Engineer: The target is 2-amino-4-hydroxy-6-hydroxymethyldihydropteridine pyrophosphokinase from Candidatus Abyssubacteria: MRLCGSRNNKKQPGKVTTAYLGLGSNLGDREANINWALVELVRTAGCSLIKVSSLYETKPVGITEQPDFYNVAVAIQTDLAPKELLRRLKEVERKVGREKTFKWGPRVIDIDILLYDEMSVTEDNLEIPHPEMQHRAFVLAPLSEIAPSAKHSATGRTVRQMSEEIGSEGVSKLSR

The starting design is a 78-residue minibinder: MSELTEELKRRLERVGMSERDIKALFTLIRRVVNAPHGNPALQAAVAELVLEFLREVGASPEDEEEIERLLRRIFRQR

Predicted structure:
Amino acid sequence: MRLCGSRNNKKQPGKVTTAYLGLGSNLGDREANINWALVELVRTAGCSLIKVSSLYETKPVGITEQPDFYNVAVAIQTDLAPKELLRRLKEVERKVGREKTFKWGPRVIDIDILLYDEMSVTEDNLEIPHPEMQHRAFVLAPLSEIAPSAKHSATGRTVRQMSEEIGSEGVSKLSR
Amino acid sequence: MSELTEELKRRLERVGMSERDIKALFTLIRRVVNAPHGNPALQAAVAELVLEFLREVGASPEDEEEIERLLRRIFRQR
Repeated sequence: MRLCGSRNNKKQPGKVTTAYLGLGSNLGDREANINWALVELVRTAGCSLIKVSSLYETKPVGITEQPDFYNVAVAIQTDLAPKELLRRLKEVERKVGREKTFKWGPRVIDIDILLYDEMSVTEDNLEIPHPEMQHRAFVLAPLSEIAPSAKHSATGRTVRQMSEEIGSEGVSKLSR
Repeated sequence: MSELTEELKRRLERVGMSERDIKALFTLIRRVVNAPHGNPALQAAVAELVLEFLREVGASPEDEEEIERLLRRIFRQR
């Protein structure tokens, strides 16, 4: 769709990669926040939405008074390099929040890059595969729904294998 | 899905919208339709996205109007 290459097609046409994202919200209308993020993601040049998991409800770790999270996993095609993709996803987070008063206001949506093809990236505040994904059922359950065969580049294990190893305690798939 | 959503898909294909773009838009449409209380602002945002895609493929004003009408009906199915 509106990949950056299509607008400047003389440089590097057709160089697209599959990336996997985690989206989460535990403030306000959690489902609407996720859907607003998906709208903004589809509008983002350089990204094309491939697949979205079912909605999952999960308990926040270590805090009992916070609302439960809603989480989804998302597959995109992108011609953006990992650092530029991160920058654009941070813009999506800001647009969904509509925080107009202070930059310290609560974020209503979290977007993480989980995998970027089979690449490993370690840079300033960007680590791919996401450093905590293999221990988080709220990441692996939705991701295994849409990409069970995708591989963690550091361990060679598939998403399905990682999900089966840790189980799904505290994570519930919603019927929608 | 409903007969309305199948009609929308056929019209998007007829105006030359790619299968990838159609799938992305339908993912959003289904999520908005299936949300428990409706969300008029989200419905409007998805409709605007569909119009943006139609303009990029050069759809006629008549096709835009028909597709907008179908979307409005689909969002009311709840």

How does it sit?

Analyst: Every structure and binding effect here is computed, not measured. The binder's second and third helices lie against a target helix carrying Asn35, Trp36, Leu38, Val39, Val42 and Arg43, and a neighbouring strand carrying Leu49 and Val52. The binder also reaches target Arg2 and Arg176.

Engineer: Binder Phe53 rests on target Arg2 and Val42, and binder Glu56 forms a salt bridge with that arginine. Is it a worse binder with phenylalanine 53 to tyrosine and glutamate 56 to phenylalanine?

Analyst: Yes, it is predicted to bind far worse, with no reliable placement. Losing the charge pair may hurt, but the two swaps can't be separated.

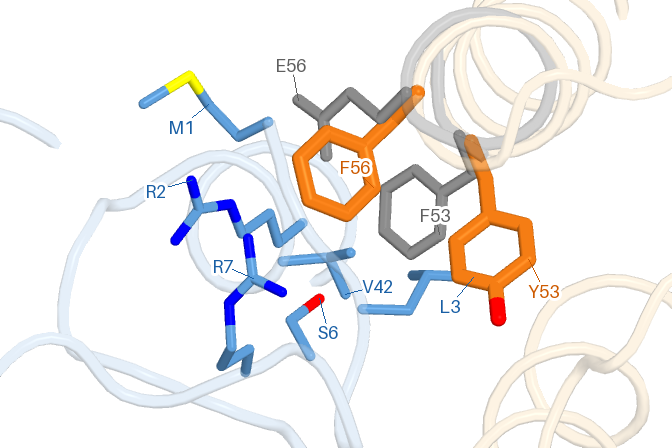
Phenylalanine 53 to tyrosine and glutamate 56 to phenylalanine near target Arg2 and Val42, with old side chains gray, new ones orange and target residues blue. Only one of the repeated predictions is pictured each time, with dashes for its possible hydrogen bonds; a bond that most other predictions lack is treated as absent in the text.

Engineer: Binder Leu49 touches target Val42 and Arg43, and binder Glu52 pairs with Arg43. If we make leucine 49 to phenylalanine and glutamate 52 to lysine, do we lose affinity?

Analyst: Yes, predicted affinity falls sharply, and the pose is uncertain. Lysine could repel the arginine, and the ring could crowd the target helix.

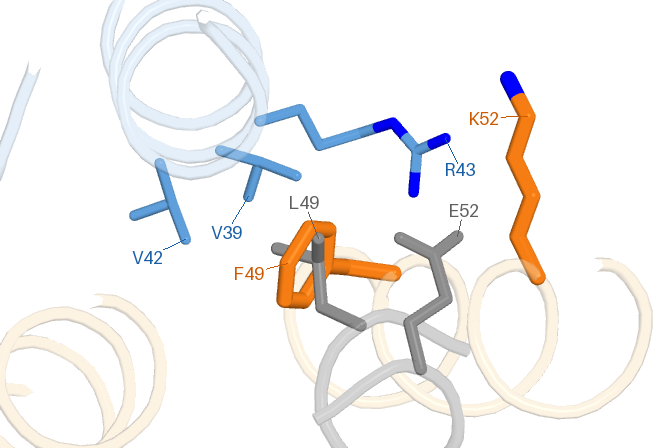
Leucine 49 to phenylalanine and glutamate 52 to lysine near target Val42 and Arg43.

Engineer: Binder Val46 grazes target Val39, while binder Glu56 pairs with target Arg2. Does a mutant with valine 46 to isoleucine and glutamate 56 to lysine hold on more tightly?

Analyst: Seemingly not; its modelled grip loosens. The binder shifts, neither new residue keeps a steady contact, and binder Leu42 leaves target Trp36. Replacing a salt bridge with like charges is a plausible cause.

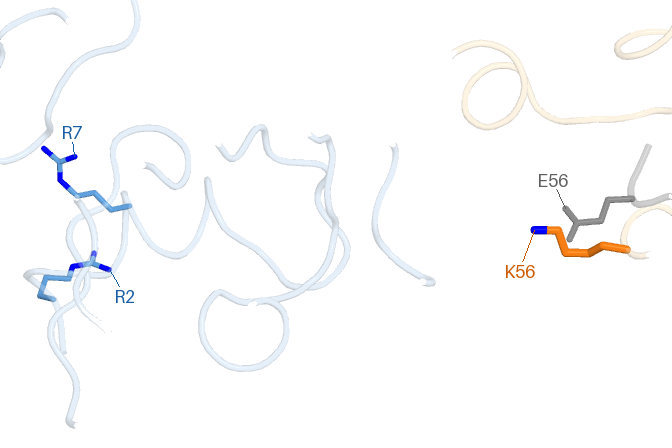
Glutamate 56 to lysine near target Arg2 and Arg7.

Engineer: Binder Arg20 lies on target Ser48 and hydrogen-bonds to target Gln77; binder Glu52 pairs with target Arg43. What would you anticipate from arginine 20 to phenylalanine with glutamate 52 to histidine?

Analyst: A steep predicted decline, with no dependable pose. The mutant gives up two polar links, and either might matter.

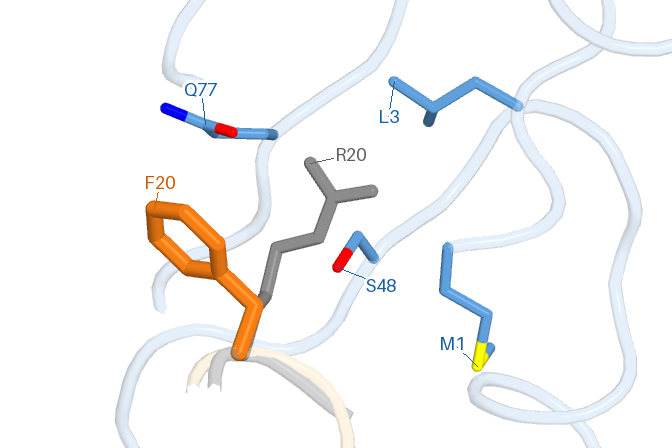
Arginine 20 to phenylalanine, overlaid on the parent's pose, near target Ser48 and Gln77.

Engineer: Binder Leu28 nestles among target Leu38, Val39 and Val42, and binder Phe53 meets target Arg2 and Val42. How would binding shift with leucine 28 to tyrosine and phenylalanine 53 to methionine?

Analyst: It is expected to weaken greatly, and no clear pose emerges. Tyrosine may be too bulky and polar for that patch, though methionine could contribute.

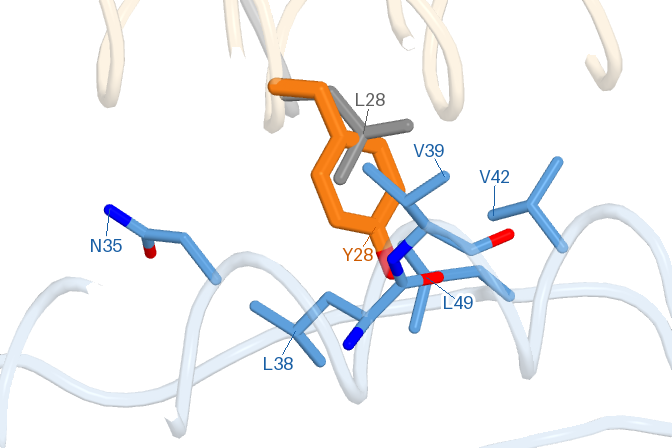
Leucine 28 to tyrosine, overlaid on the parent's pose, near target Leu38, Val39 and Val42.

Engineer: Binder Thr27 touches target Leu49 and Val52, beside the patch under binder Leu28. Is binding worse than the parent sequence's after threonine 27 to valine and leucine 28 to asparagine?

Analyst: Yes, far worse in the prediction, with no trustworthy placement. I suspect the asparagine, since burying an amide among hydrocarbons is costly.

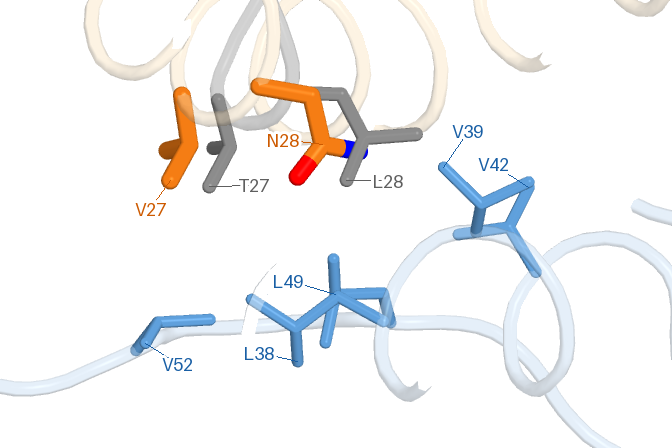
Threonine 27 to valine and leucine 28 to asparagine, overlaid on the parent's pose, near target Leu38, Val42 and Val52.

Engineer: Binder Leu49 covers target Val42 and Arg43, and binder Glu56 pairs with target Arg2. Do leucine 49 to isoleucine and glutamate 56 to histidine cost affinity?

Analyst: Yes, computed affinity drops a long way, and the pose is unresolved. The acid at 56 is missing again, although isoleucine's branching might also fit badly.

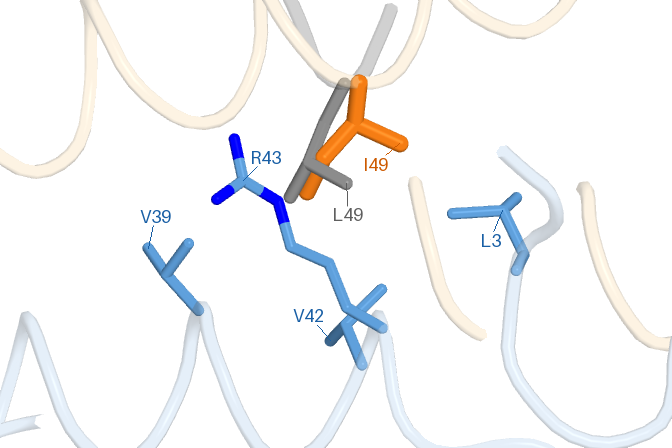
Leucine 49 to isoleucine near target Val39, Val42 and Arg43.

Engineer: Binder Leu28 and Leu49 both touch target Val42. Does the mutant with leucine 28 to isoleucine and leucine 49 to alanine grip more tightly?

Analyst: Seemingly not; its predicted grip stays similar. Binder Ile28 keeps the leucine's contacts and adds target Leu49. Binder Ala49 keeps only target Arg43, and binder Phe53 loses its contacts. Staying hydrophobic at 28 may preserve the core. The parent sequence is still the starting design.

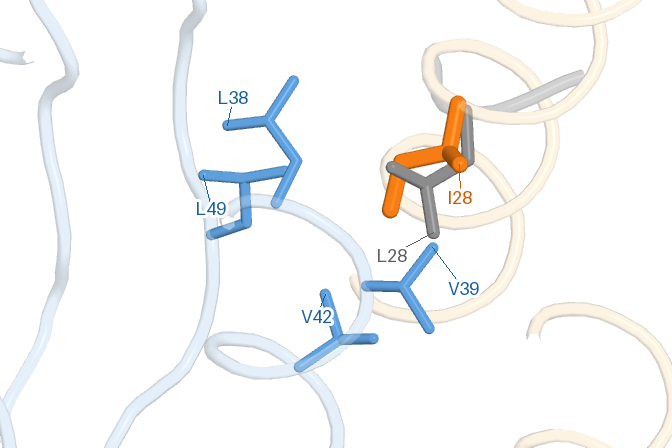
Leucine 28 to isoleucine near target Leu38, Val39, Val42 and Leu49.

Engineer: Binder Asn34 brushes target Arg176, and binder Ala41 rests on target Trp36. What do you expect from asparagine 34 to glutamine with alanine 41 to glutamate?

Analyst: A predicted improvement, and both swaps enter the parent sequence. Binder Gln34 and Glu41 meet the same partners as before, so the contacts don't explain the gain.

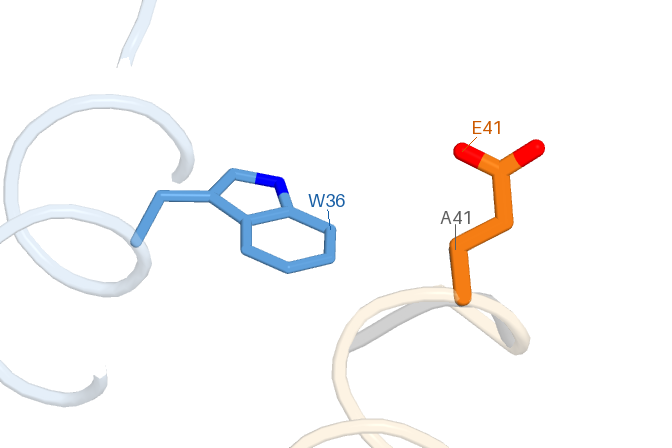
Alanine 41 to glutamate beside target Trp36.

Engineer: Binder Asp21 touches target Arg2, and binder Ala45 sits against target Trp36. How would binding respond to aspartate 21 to histidine and alanine 45 to tryptophan?

Analyst: It is predicted to weaken greatly. The pose moves, binder His21 has no lasting contact, and binder Trp45 lies on target Val39 instead. The large ring may push the helices apart, though the lost acid could matter too.

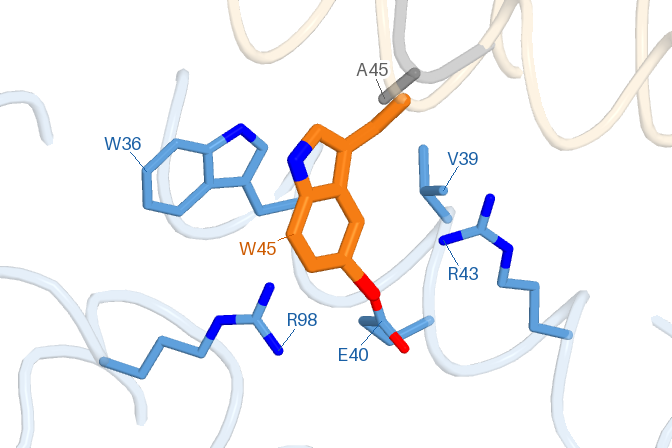
Alanine 45 to tryptophan near target Trp36 and Val39.

Engineer: Binder Ala24 skims target Leu49, while binder Arg31 hydrogen-bonds to target Asn35 and lies on target Leu38. Is it a worse binder with alanine 24 to serine and arginine 31 to lysine?

Analyst: Yes, modelled binding is worse. Binder Ser24 bonds to the backbone of target Leu49, but the pose shifts. Binder Lys31 keeps target Leu38 and loses the Asn35 bond, which the new bonds along the strand apparently don't repay.

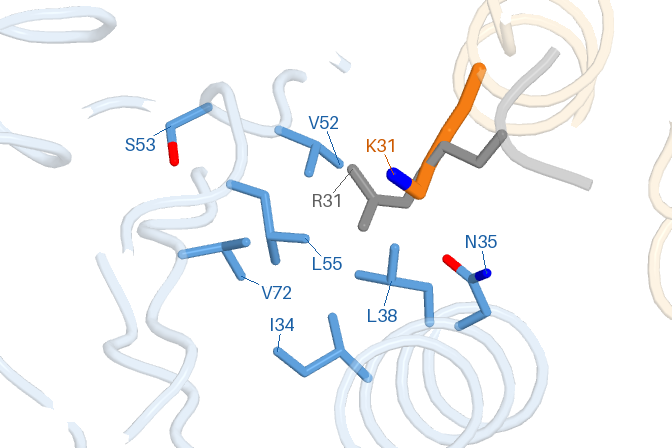
Arginine 31 to lysine near target Asn35 and Leu38.

Engineer: Binder Arg20 bonds to target Gln77, and binder Phe53 touches target Arg2 and Val42. Do we lose affinity with arginine 20 to phenylalanine and phenylalanine 53 to arginine?

Analyst: No, predicted affinity is kept, and the parent sequence stays. Binder Phe20 settles on target Ser48 and Ile50, while binder Arg53 bonds to the backbone of target Val42. That hints that histidine 52 drove the earlier drop with Phe20, though the backgrounds differ.

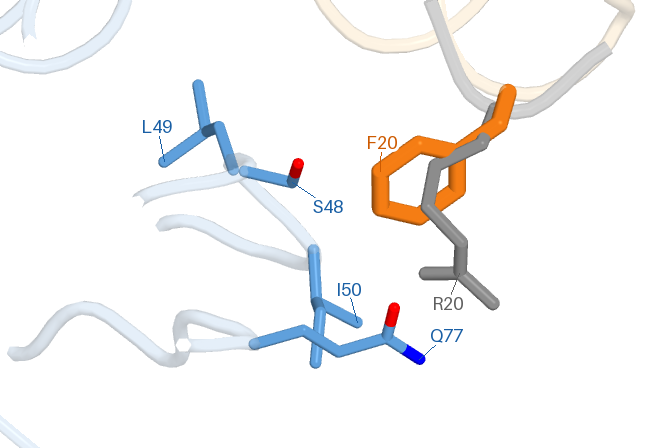
Arginine 20 to phenylalanine near target Ser48, Ile50 and Gln77.

Engineer: Binder Leu42 contacts target Ala32, Asn35 and Trp36; binder Leu49 contacts target Val42 and Arg43. Do leucine 42 to alanine and leucine 49 to phenylalanine tighten the hold?

Analyst: Seemingly not; the computed grip loosens drastically, leaving no credible pose. Alanine may leave a hollow, and both mutants with phenylalanine at 49 fare badly.

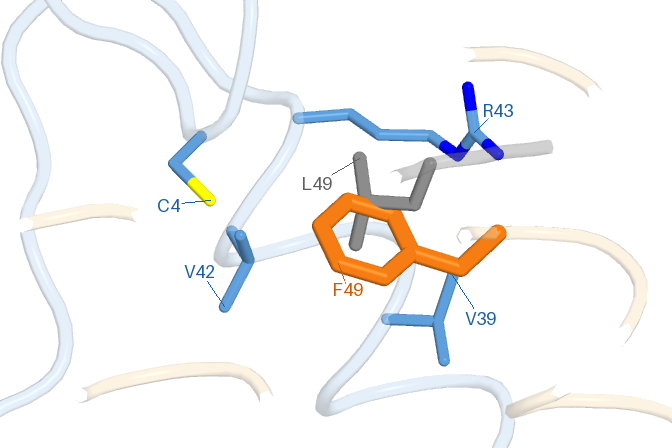
Leucine 49 to phenylalanine near target Val39, Val42 and Arg43.

Engineer: Binder Glu41 lies on target Trp36, and binder Val46 just reaches target Val39. What would you anticipate from glutamate 41 to aspartate with valine 46 to glutamate?

Analyst: A predicted decline. Binder Asp41 still meets the tryptophan, but binder Glu46 presses on target Val39, and binder Leu42 loses target Ala32. A charge against that nonpolar surface may be unfavorable.

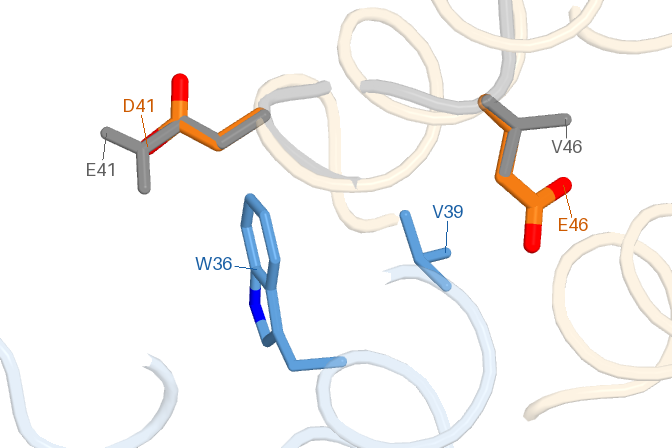
Glutamate 41 to aspartate and valine 46 to glutamate near target Trp36 and Val39.

Engineer: Binder Arg31 engages target Asn35 and Leu38, and binder Glu41 touches target Trp36. How would binding shift with arginine 31 to asparagine and glutamate 41 to arginine?

Analyst: It would probably not shift, by the prediction, so neither swap is adopted. Both new residues keep those contacts, including the hydrogen bond to target Asn35. A particular charge seems unnecessary at either position.

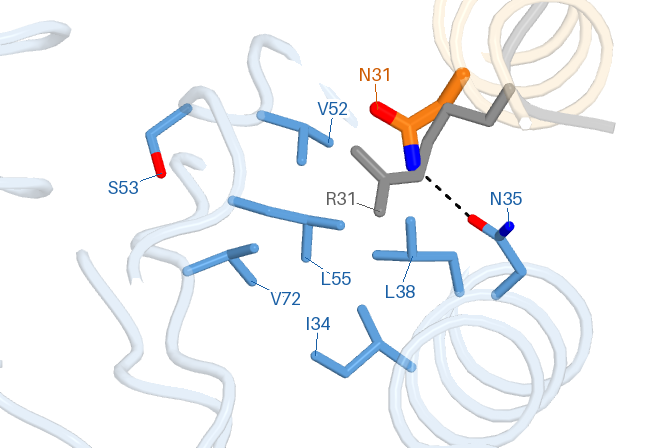
Arginine 31 to asparagine near target Asn35 and Leu38.

Engineer: Binder Pro36 rests on target Arg176, and binder Arg31 bonds to target Asn35. Is binding worse after arginine 31 to tyrosine and proline 36 to glycine?

Analyst: Yes, it is predicted to be worse. Binder Tyr31 lies on target Leu38 and Val52 but, like lysine, lacks the Asn35 bond. Binder Gly36 has no stable contact and may loosen the loop.

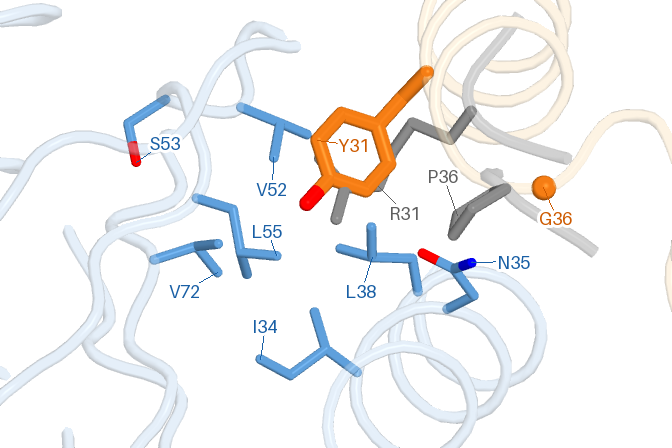
Arginine 31 to tyrosine and proline 36 to glycine, with target Asn35, Leu38 and Val52.

Engineer: Binder Thr27 touches target Leu49 and Val52, and binder Pro36 meets target Arg176. If we make threonine 27 to isoleucine and proline 36 to glutamate, do we lose affinity?

Analyst: No, we gain predicted affinity, and both swaps join the parent sequence. Binder Ile27 adds target Ile50 to those contacts. Binder Glu36 forms a salt bridge with target Arg176 and a backbone hydrogen bond with target Glu31, despite that residue's like charge. Binder Asp21 also picks up target Met1. Broader hydrophobic packing and the new charge pair could both help.

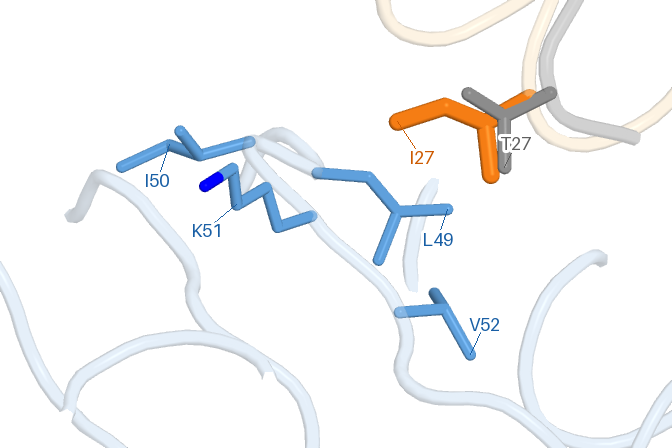
Threonine 27 to isoleucine near target Leu49, Ile50 and Val52.

Engineer: Binder Ala24 now sits against target Val42 and Leu49, while binder Ala35 grazes target Glu31 and Asn35. Does the mutant with alanine 24 to phenylalanine and alanine 35 to lysine hold more tightly?

Analyst: Seemingly not; its modelled grip loosens greatly. Binder Phe24 lies on target Ser48 and Leu49, binder Lys35 only brushes target Glu31 and Arg176, and binder Asp21 loses target Met1. The ring may wedge that end away.

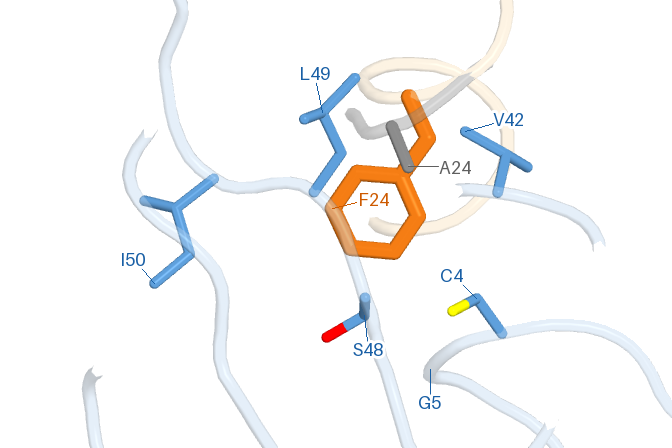
Alanine 24 to phenylalanine near target Val42, Ser48 and Leu49.

Engineer: Which design is best overall?

Analyst: The one with Ile27, Gln34, Glu36 and Glu41. It is predicted to bind far better than the start, with a confidently modelled interface: MSELTEELKRRLERVGMSERDIKALFILIRRVVQAEHGNPELQAAVAELVLEFLREVGASPEDEEEIERLLRRIFRQR

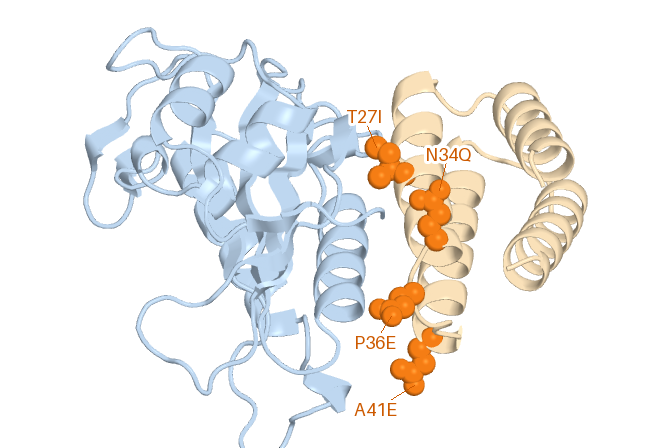
The final complex, with the target pale blue, the binder pale orange and side chains changed from the start as orange spheres.

Engineer: What does this target want from a binder?

Analyst: Swaps come in pairs, so individual preferences are inferences. The predictions favor aliphatic side chains at binder 27 and 28, covering the target's strand and its Leu38, Val39 and Val42 patch, with leucine at binder 42 against target Trp36. They favor acids at binder 36, 52 and 56, facing target Arg176, Arg43 and Arg2. Binder 31 does best with a hydrogen bond to target Asn35, from arginine or asparagine, while binder 20, 41 and 53 allow some variety.

They disfavor large rings at binder 24, 28, 45 and 49, a polar residue at 28, an acid at 46, and giving up the glutamates at 52 and 56.